Researcher: The target is a bacterial ABM domain-containing protein: MSIGRVTVLEFQSPEDVDAAEAYYEKIRDQAFPTLELVLNIRTGPTSLMSIATYPSYDAAARNLPARQVFQKEVRARVTDTFYHEGDITYFFQNAVPVVEKERQP

The starting design is a 93-residue minibinder: SITEKDIEETVEKVIEGETIKEFIDVMMEFAVELALNVDGREADENFIQLLDMLIDYFEKNGSEKKNLSKKEVEDFLEMLRDIKKDLEQELNN

This is the structural model for those sequences.
Amino acid sequence: MSIGRVTVLEFQSPEDVDAAEAYYEKIRDQAFPTLELVLNIRTGPTSLMSIATYPSYDAAARNLPARQVFQKEVRARVTDTFYHEGDITYFFQNAVPVVEKERQP
Amino acid sequence: SITEKDIEETVEKVIEGETIKEFIDVMMEFAVELALNVDGREADENFIQLLDMLIDYFEKNGSEKKNLSKKEVEDFLEMLRDIKKDLEQELNN
Repeated sequence: MSIGRVTVLEFQSPEDVDAAEAYYEKIRDQAFPTLELVLNIRTGPTSLMSIATYPSYDAAARNLPARQVFQKEVRARVTDTFYHEGDITYFFQNAVPVVEKERQP
Repeated sequence: SITEKDIEETVEKVIEGETIKEFIDVMMEFAVELALNVDGREADENFIQLLDMLIDYFEKNGSEKKNLSKKEVEDFLEMLRDIKKDLEQELNN
């Protein structure tokens, strides 16, 4: 049974959110090798909610050196954070809708 | 695999840098290499050894870095010690 981890982050500036997400994308696979899915939701100019899923609590707790370096770099930009985790008891994803290219800037 | 020589070479590469960002970038490069080549317990143990060598170097020689303030060196040392503490706690659980 996969588990979910919800991390809520408040950053010092909007640019820090952008920087943290860019850094995460660069090292995600090495820092979080057991990650199944991640969704980031920008809940405000300086606010981010990250929802990640893993195959188990042990997989989610895997604290690799790359993850440690990443977390220290992110924490230097963060004013507040907390997280929760628990079993995923319901998951549904619809078919991918058709997206028109002409609507993208 | 990762050897003690690989760790020593990483220390030399960090020390050759001029800025805290360069030190952290080299450390991340090694952390990535560990993730690709060894399992997690071995990765933790090797990274802790790197941290020990860097802490020792910067405690003894950090004031001799012309491009770094005393505060920058102390902040870097605090970061190293924090990462080591967290990794050691995981290994002991």

How does it sit?

Modeller: Mainly on its second and fourth helices. From binder helix 2, Met28 lies in a largely hydrophobic patch around target Ala66, Val69 and Phe70. Helix 4 runs along target Gln68 and Lys72, and helix 3 sets Phe47 against target Pro65 and Val69. All structures and binding effects here are computed, and would need experiments to confirm them.

Researcher: The first trial makes the binder mutations A31G, L34Q and D82S. Ala31 rests on target Pro65 and Ala66, Leu34 has no steady contact, and Asp82 grazes target Lys72. Would you expect a less stable complex?

Modeller: Yes, it is likely much less stable, and no reliable pose emerges. Glycine may weaken both helix and packing, though the three effects cannot be separated.

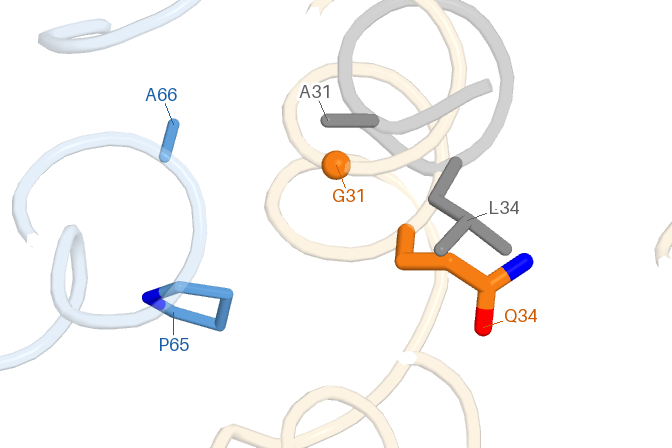
A31G and L34Q near target Pro65 and Ala66, with old side chains gray, new ones orange and target residues blue. Only one of the repeated predictions is pictured each time, with dashes for its possible hydrogen bonds; a bond that most other predictions lack is treated as absent in the text.

Researcher: Next are M28D, F47Y and D86S. Met28 touches target Tyr23, Ile27, Ala66, Val69 and Phe70, Phe47 covers target Pro65 and Val69, and Asp86 forms a salt bridge with target Lys72. Does the binder stick better?

Modeller: No, predicted binding is far worse, with no dependable placement. A charge in the hydrophobic patch is a plausible cause, as is losing the salt bridge.

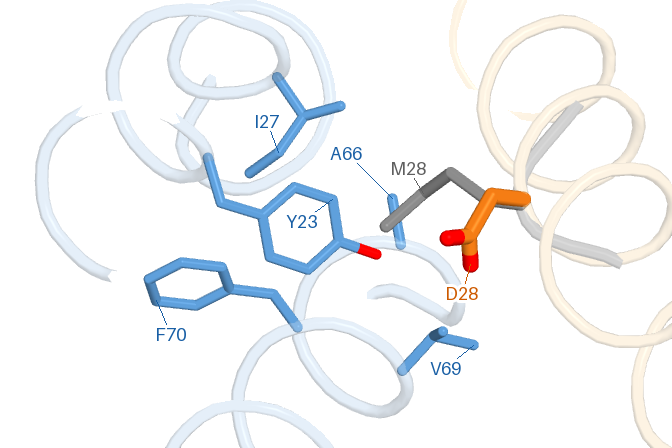
M28D overlaid on the earlier pose, with target Tyr23, Ile27, Ala66, Val69 and Phe70.

Researcher: M28V changes that same methionine, and D82Q the aspartate grazing target Lys72. Is this a better binder than the start?

Modeller: No, it is predicted to be much poorer, and its position is uncertain. Valine is hydrophobic, but may be too short for the patch, and it suits helices less.

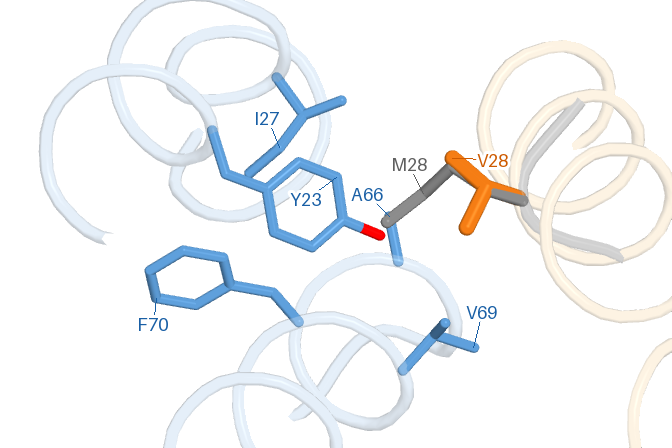
M28V overlaid on the earlier pose, with target Tyr23, Ile27, Ala66, Val69 and Phe70.

Researcher: Could I24E, F47Y and I83A cost some grip? Ile24 meets target Glu73, Phe47 target Pro65 and Val69, and Ile83 target Gln68, Val69 and Lys72.

Modeller: Yes, the modelled grip loosens sharply, leaving no clear pose. Glutamate may repel target Glu73, tyrosine may bury a hydroxyl, and alanine offers less packing surface.

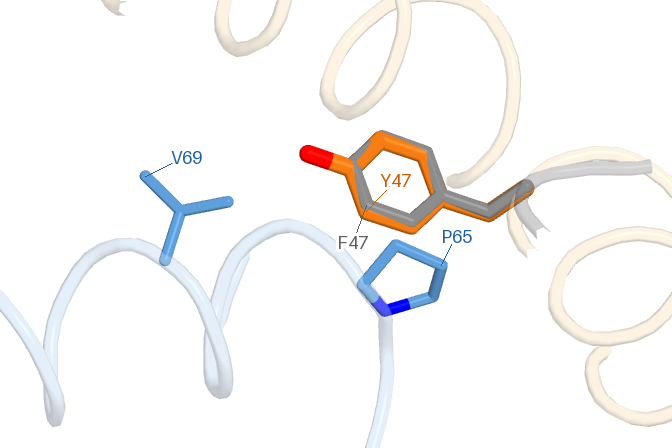
F47Y overlaid on the earlier pose, with target Pro65 and Val69.

Researcher: Now I24E, beside target Glu73, comes with L34R and G40A. Leu34 has no steady partner and Gly40 brushes target Arg62. Is it true that this binds more poorly?

Modeller: Yes, far more poorly in the prediction, with no settled arrangement. Charge repulsion could again contribute, but I24E is not isolated.

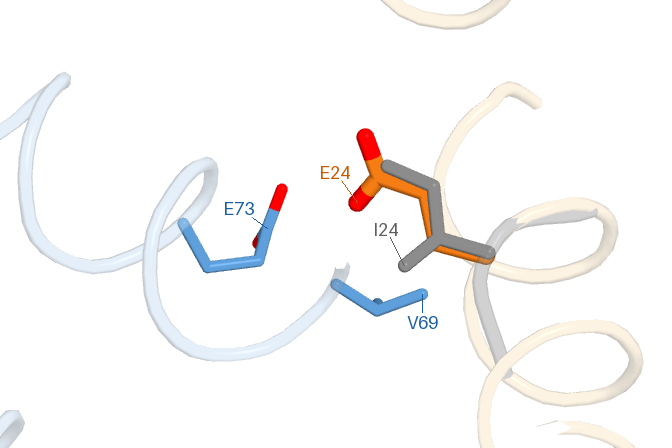
I24E overlaid on the earlier pose, with target Val69 and Glu73.

Researcher: Would D39F and I83Q destabilise the complex? Loop residue Asp39 skims target Arg62, and Ile83 lies against target Gln68, Val69 and Lys72.

Modeller: Yes, a large loss of stability is expected, and the binder cannot be placed reliably. Polar glutamine probably replaces isoleucine's packing poorly.

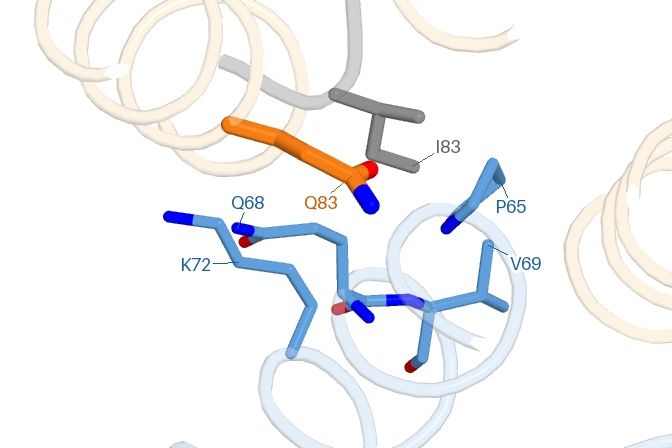
I83Q with target Pro65, Gln68, Val69 and Lys72.

Researcher: Do A43Q and N61K, both in helix 3, make it stick better? Ala43 just reaches target Pro65, and Asn61 has no steady contact.

Modeller: Yes, predicted binding improves greatly, making this the current lead. Gln43 settles against target Pro65, while Lys61 finds no steady partner. The added packing may help, but it hardly explains so large a gain.

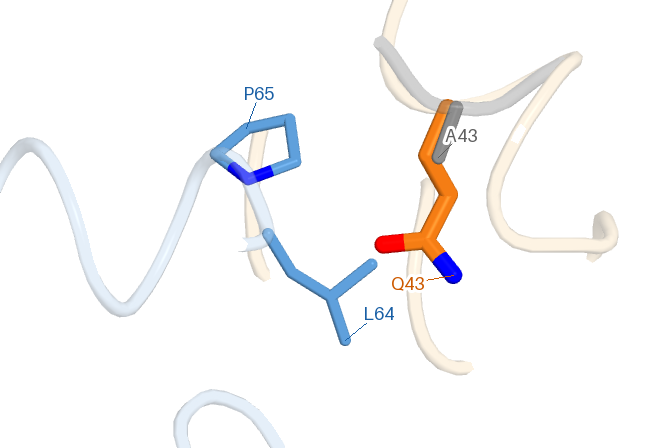
A43Q with target Leu64 and Pro65.

Researcher: Is a version with A31V and E90I better than the current lead? Ala31 sits on target Pro65 and Ala66, and Glu90 on target Asn63.

Modeller: No, it is computed to be much poorer, without a trustworthy pose. Since the glycine variant also loses, position 31 may need alanine's size, although both came with other mutations.

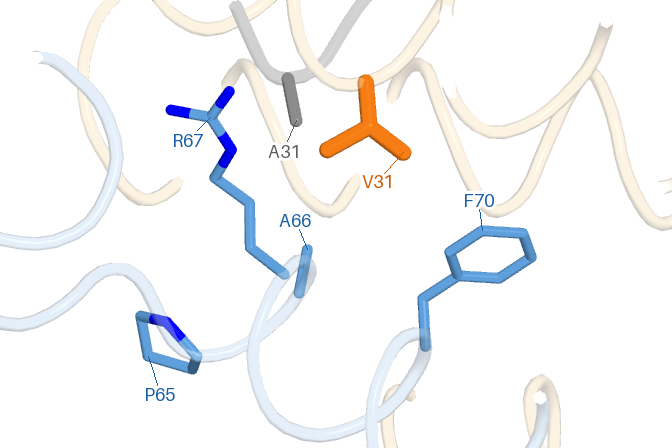
A31V with target Pro65, Ala66, Arg67 and Phe70.

Researcher: Could D39S, D44S and M79F loosen the grip? Asp39 now has no steady contact, Asp44 brushes target Leu64 and Pro65, and Met79 leans on target Lys72.

Modeller: Yes, the predicted grip is much weaker. Ser39 grazes target Asp58 and Arg62, while Ser44 and Phe79 keep the old partners. The binder shifts, taking its Met28 off target Tyr23 and bringing its Lys21 near target Lys26, which may contribute.

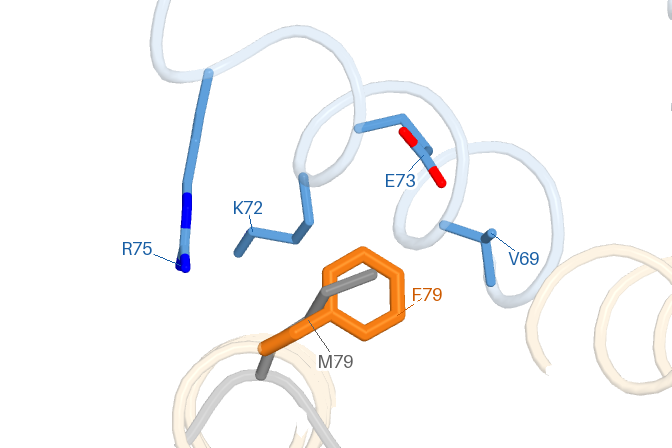
M79F with target Val69, Lys72, Glu73 and Arg75.

Researcher: Q43A reverts the glutamine resting on target Pro65, and D44S replaces the aspartate brushing target Leu64 and Pro65. Does this bind more poorly?

Modeller: No, it is predicted to bind more strongly and becomes the current lead, carrying D44S and N61K. Ala43 lightly touches target Arg62 and Pro65, and Ser44 keeps the aspartate's light contacts. The pose shifts: binder Met28 trades target Tyr23, Ile27 and Phe70 for target Ala31, and binder Val32 gains target Ala31 and Pro33. The new seating may explain the gain.

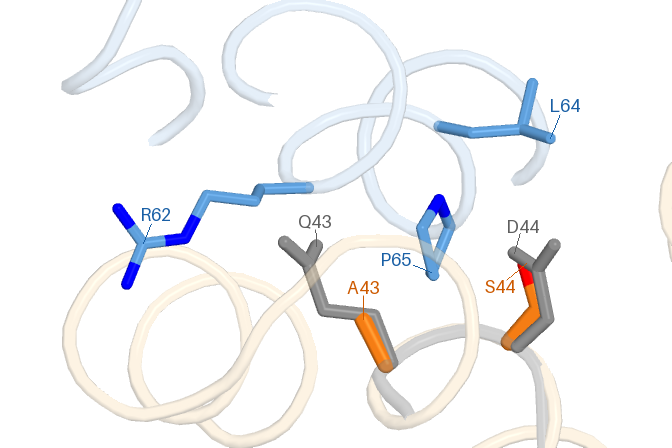
Q43A and D44S with target Arg62, Leu64 and Pro65, the old binder overlaid on the new pose.

Researcher: Would you expect I24F and G40N to destabilise the complex? Ile24 contacts target Glu73, and Gly40 makes a backbone hydrogen bond to target Asp58.

Modeller: Yes, it is likely destabilised severely, with no convincing pose. A side chain at position 40 may obstruct the close backbone approach, or phenylalanine may crowd position 24.

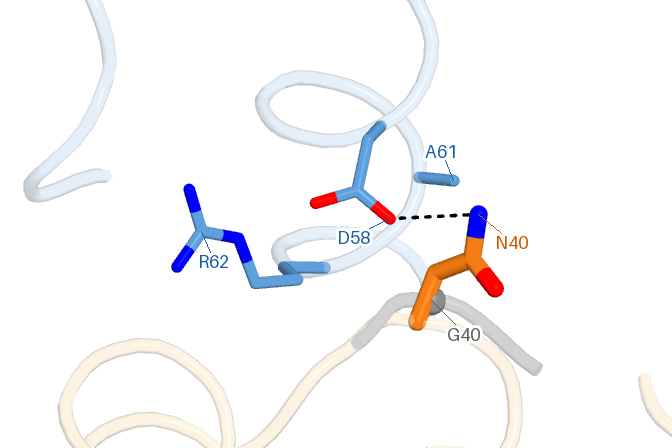
G40N with target Asp58, Ala61 and Arg62.

Researcher: Do M27V, A35I and M79I improve binding? Met27 has no steady contact, and Met79 meets target Lys72. Ala35 nestles against target Pro33, Arg62 and Asn63, with a backbone hydrogen bond to that arginine.

Modeller: No, modelled binding is far worse. Ile35 keeps those neighbours but loses the hydrogen bond, and binder Val32 and Leu36 leave target Pro33. Val27 and Ile79 only graze target Val69 and Lys72, respectively. Bulk at position 35 may prop the surfaces apart, outweighing a new salt bridge from binder Glu90 to target Arg5.

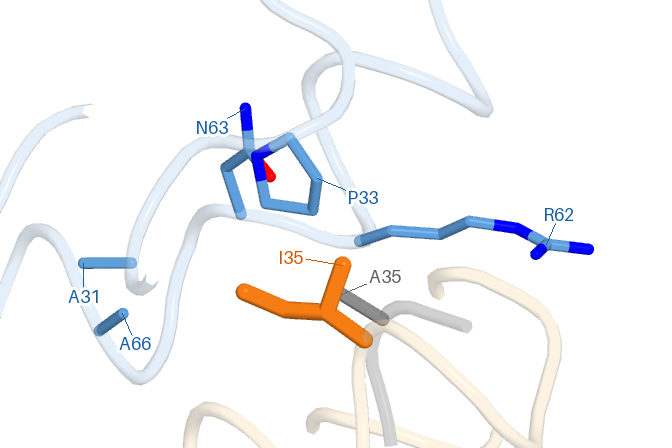
A35I with target Ala31, Pro33, Arg62, Asn63 and Ala66.

Researcher: Is the N37M, V38D and I83P version better? Asn37 skims target Arg62, Val38 makes a backbone hydrogen bond to it, and Ile83 touches target Gln68, Val69 and Lys72.

Modeller: No, it is predicted to be much poorer. Met37 gains a backbone bond to target Arg62, but Asp38 loses its own and sits by acidic target Asp58. Pro83 gives up target Val69 and probably distorts helix 4.

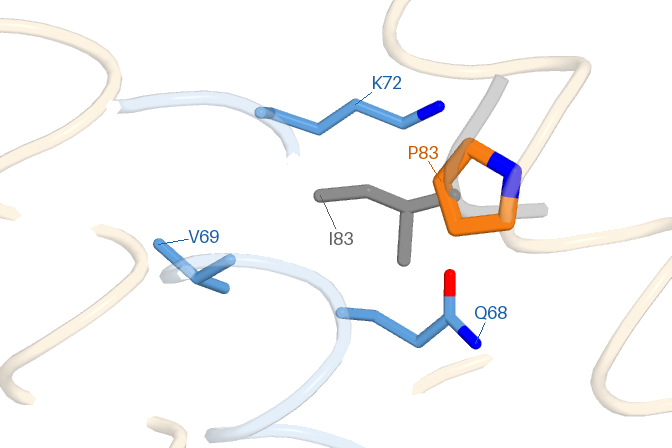
I83P with target Gln68, Val69 and Lys72.

Researcher: Could V32Y, M79F and E90D cost some grip? Val32 touches target Ala31 and Pro33, Met79 target Lys72, and Glu90 target Leu64.

Modeller: No, the computed grip tightens, and all three join the current lead. Tyr32 spans target Gln30 and Pro33, Phe79 covers target Lys72 and Glu73, and Asp90 stays on target Leu64. Binder Asp82 gains a salt bridge to target Arg75. The rings may cover these surfaces better, though M79F also appeared in a losing trial and no single mutation earns the credit.

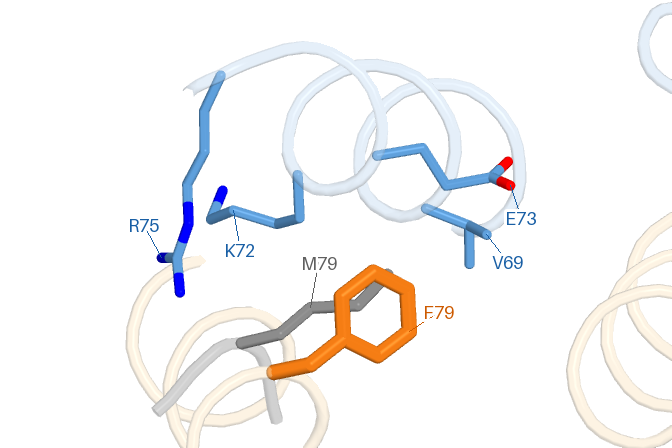
M79F with target Val69, Lys72, Glu73 and Arg75.

Researcher: Y32F and F79R change those two rings, while I24V shortens the residue on target Glu73. Does this bind more poorly?

Modeller: Yes, predicted binding is weaker. Phe32 keeps the same partners, and Arg79 stays on target Lys72 and forms a salt bridge with target Glu73. Val24 only brushes target Tyr23, Val69 and Glu73. Thinner packing or the missing hydroxyl may outweigh the new charge pair.

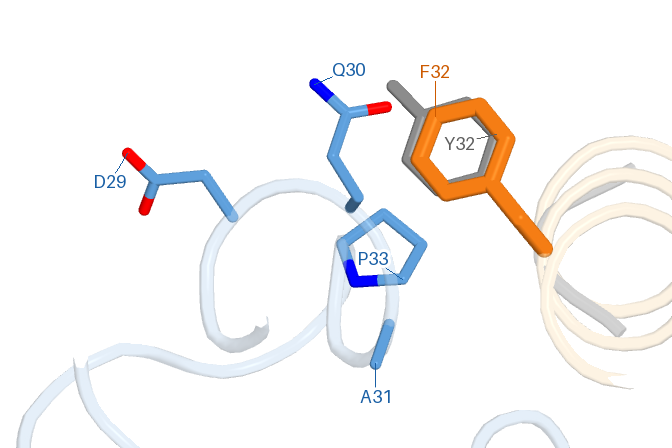
Y32F with target Asp29, Gln30, Ala31 and Pro33.

Researcher: Would Y32F with F79W destabilise the complex? Tyr32 lies on target Gln30 and Pro33, and Phe79 on target Lys72 and Glu73.

Modeller: Yes, a large destabilisation is expected. Phe32 swaps target Pro33 for target Ile27. Trp79 contacts target Val69 and Lys72 and hydrogen bonds to target Glu73. These reasonable contacts do not explain the loss.

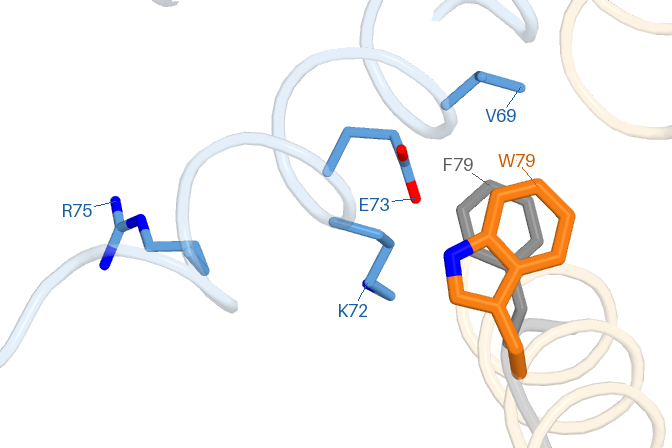
F79W with target Val69, Lys72, Glu73 and Arg75.

Researcher: Do L36D and D39E help it stick? Leu36 rests on target Pro33, and Asp39 is near the like charge of target Asp58.

Modeller: No, predicted binding falls steeply. Asp36 makes a backbone hydrogen bond to target Arg62, but neither it nor binder Tyr32 covers target Pro33, and Glu39 retains the charge conflict. Uncovering the proline is a likely cost.

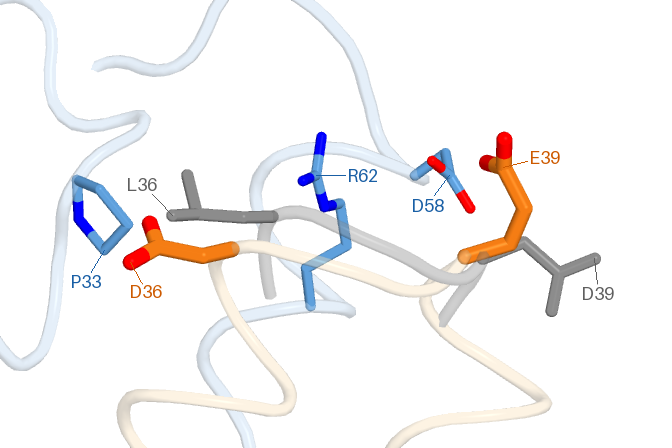
D39E and L36D with target Pro33, Asp58 and Arg62.

Researcher: Is the Y32R, A35G and E78R version better? Tyr32 touches target Gln30 and Pro33, Ala35 holds target Pro33 and Arg62, and Glu78 grazes target Arg75.

Modeller: No, it is modelled as far poorer, with no credible placement. Losing the ring and the alanine methyl may strip the packing around target Pro33, and glycine may loosen helix 2.

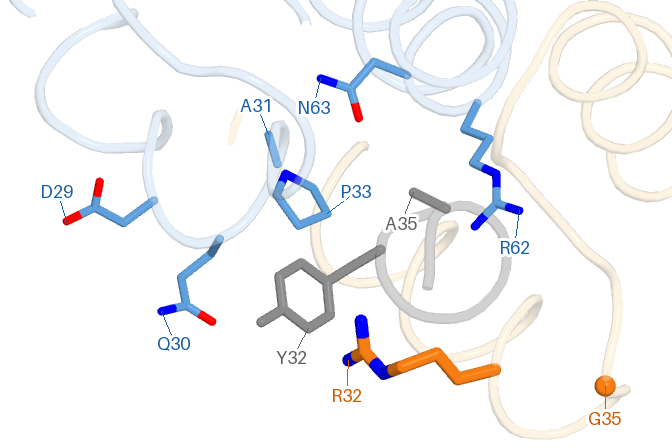
Y32R and A35G overlaid on the earlier pose, with target Gln30, Pro33, Arg62 and Asn63.

Researcher: Could I7L, V38Y and D86E weaken the grip? Ile7 has no steady contact, Val38 has a backbone bond to target Arg62, and Asp86 pairs with target Lys72.

Modeller: Yes, the predicted grip loosens. Leu7 still has no partner and Tyr38 keeps the backbone bond, but Glu86 lies on target Gln68 without the salt bridge. The longer side chain may misplace the charge.

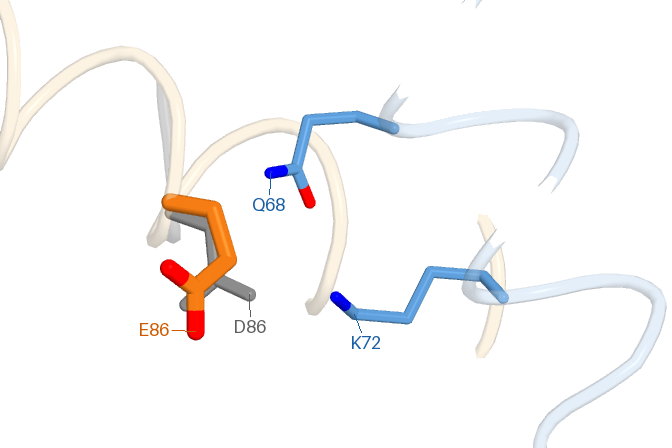
D86E with target Gln68 and Lys72.

Researcher: Which design comes out best overall?

Modeller: The one carrying V32Y, D44S, N61K, M79F and E90D, which has a confidently modelled interface and is predicted to bind far better than the start: SITEKDIEETVEKVIEGETIKEFIDVMMEFAYELALNVDGREASENFIQLLDMLIDYFEKKGSEKKNLSKKEVEDFLEFLRDIKKDLEQDLNN

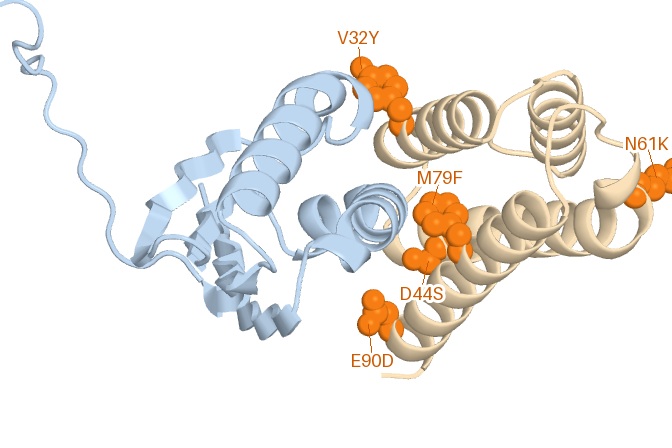
The whole final complex, target pale blue and binder pale orange, with side chains that differ from the start as orange spheres.

Researcher: What does this target want from a binder?

Modeller: Since mutations came in groups, each preference is an inference. On binder helix 2, the predictions favor hydrophobic Ile24 against target Glu73, long Met28 over target Ala66 and Val69, and alanines at the close-fitting positions 31 and 35. Binder Tyr32 and Leu36 cover target Pro33. Binder Val38 and Gly40 supply backbone hydrogen bonds to target Arg62 and Asp58, and binder Phe47 lays a ring over target Pro65 and Val69.

On helix 4, they favor Phe79, Ile83 and Leu87 as a nonpolar ridge along target Leu64, Gln68, Val69 and Lys72, with aspartates at 82 and 86 pairing with target Arg75 and Lys72.

They disfavor acids at binder positions 24, 28 and 36, glycine or branched residues at 31 and 35, side chains at 40, and small, polar or helix-breaking replacements at 83. A new salt bridge or hydrogen bond does not ensure better predicted binding, especially when existing packing is lost.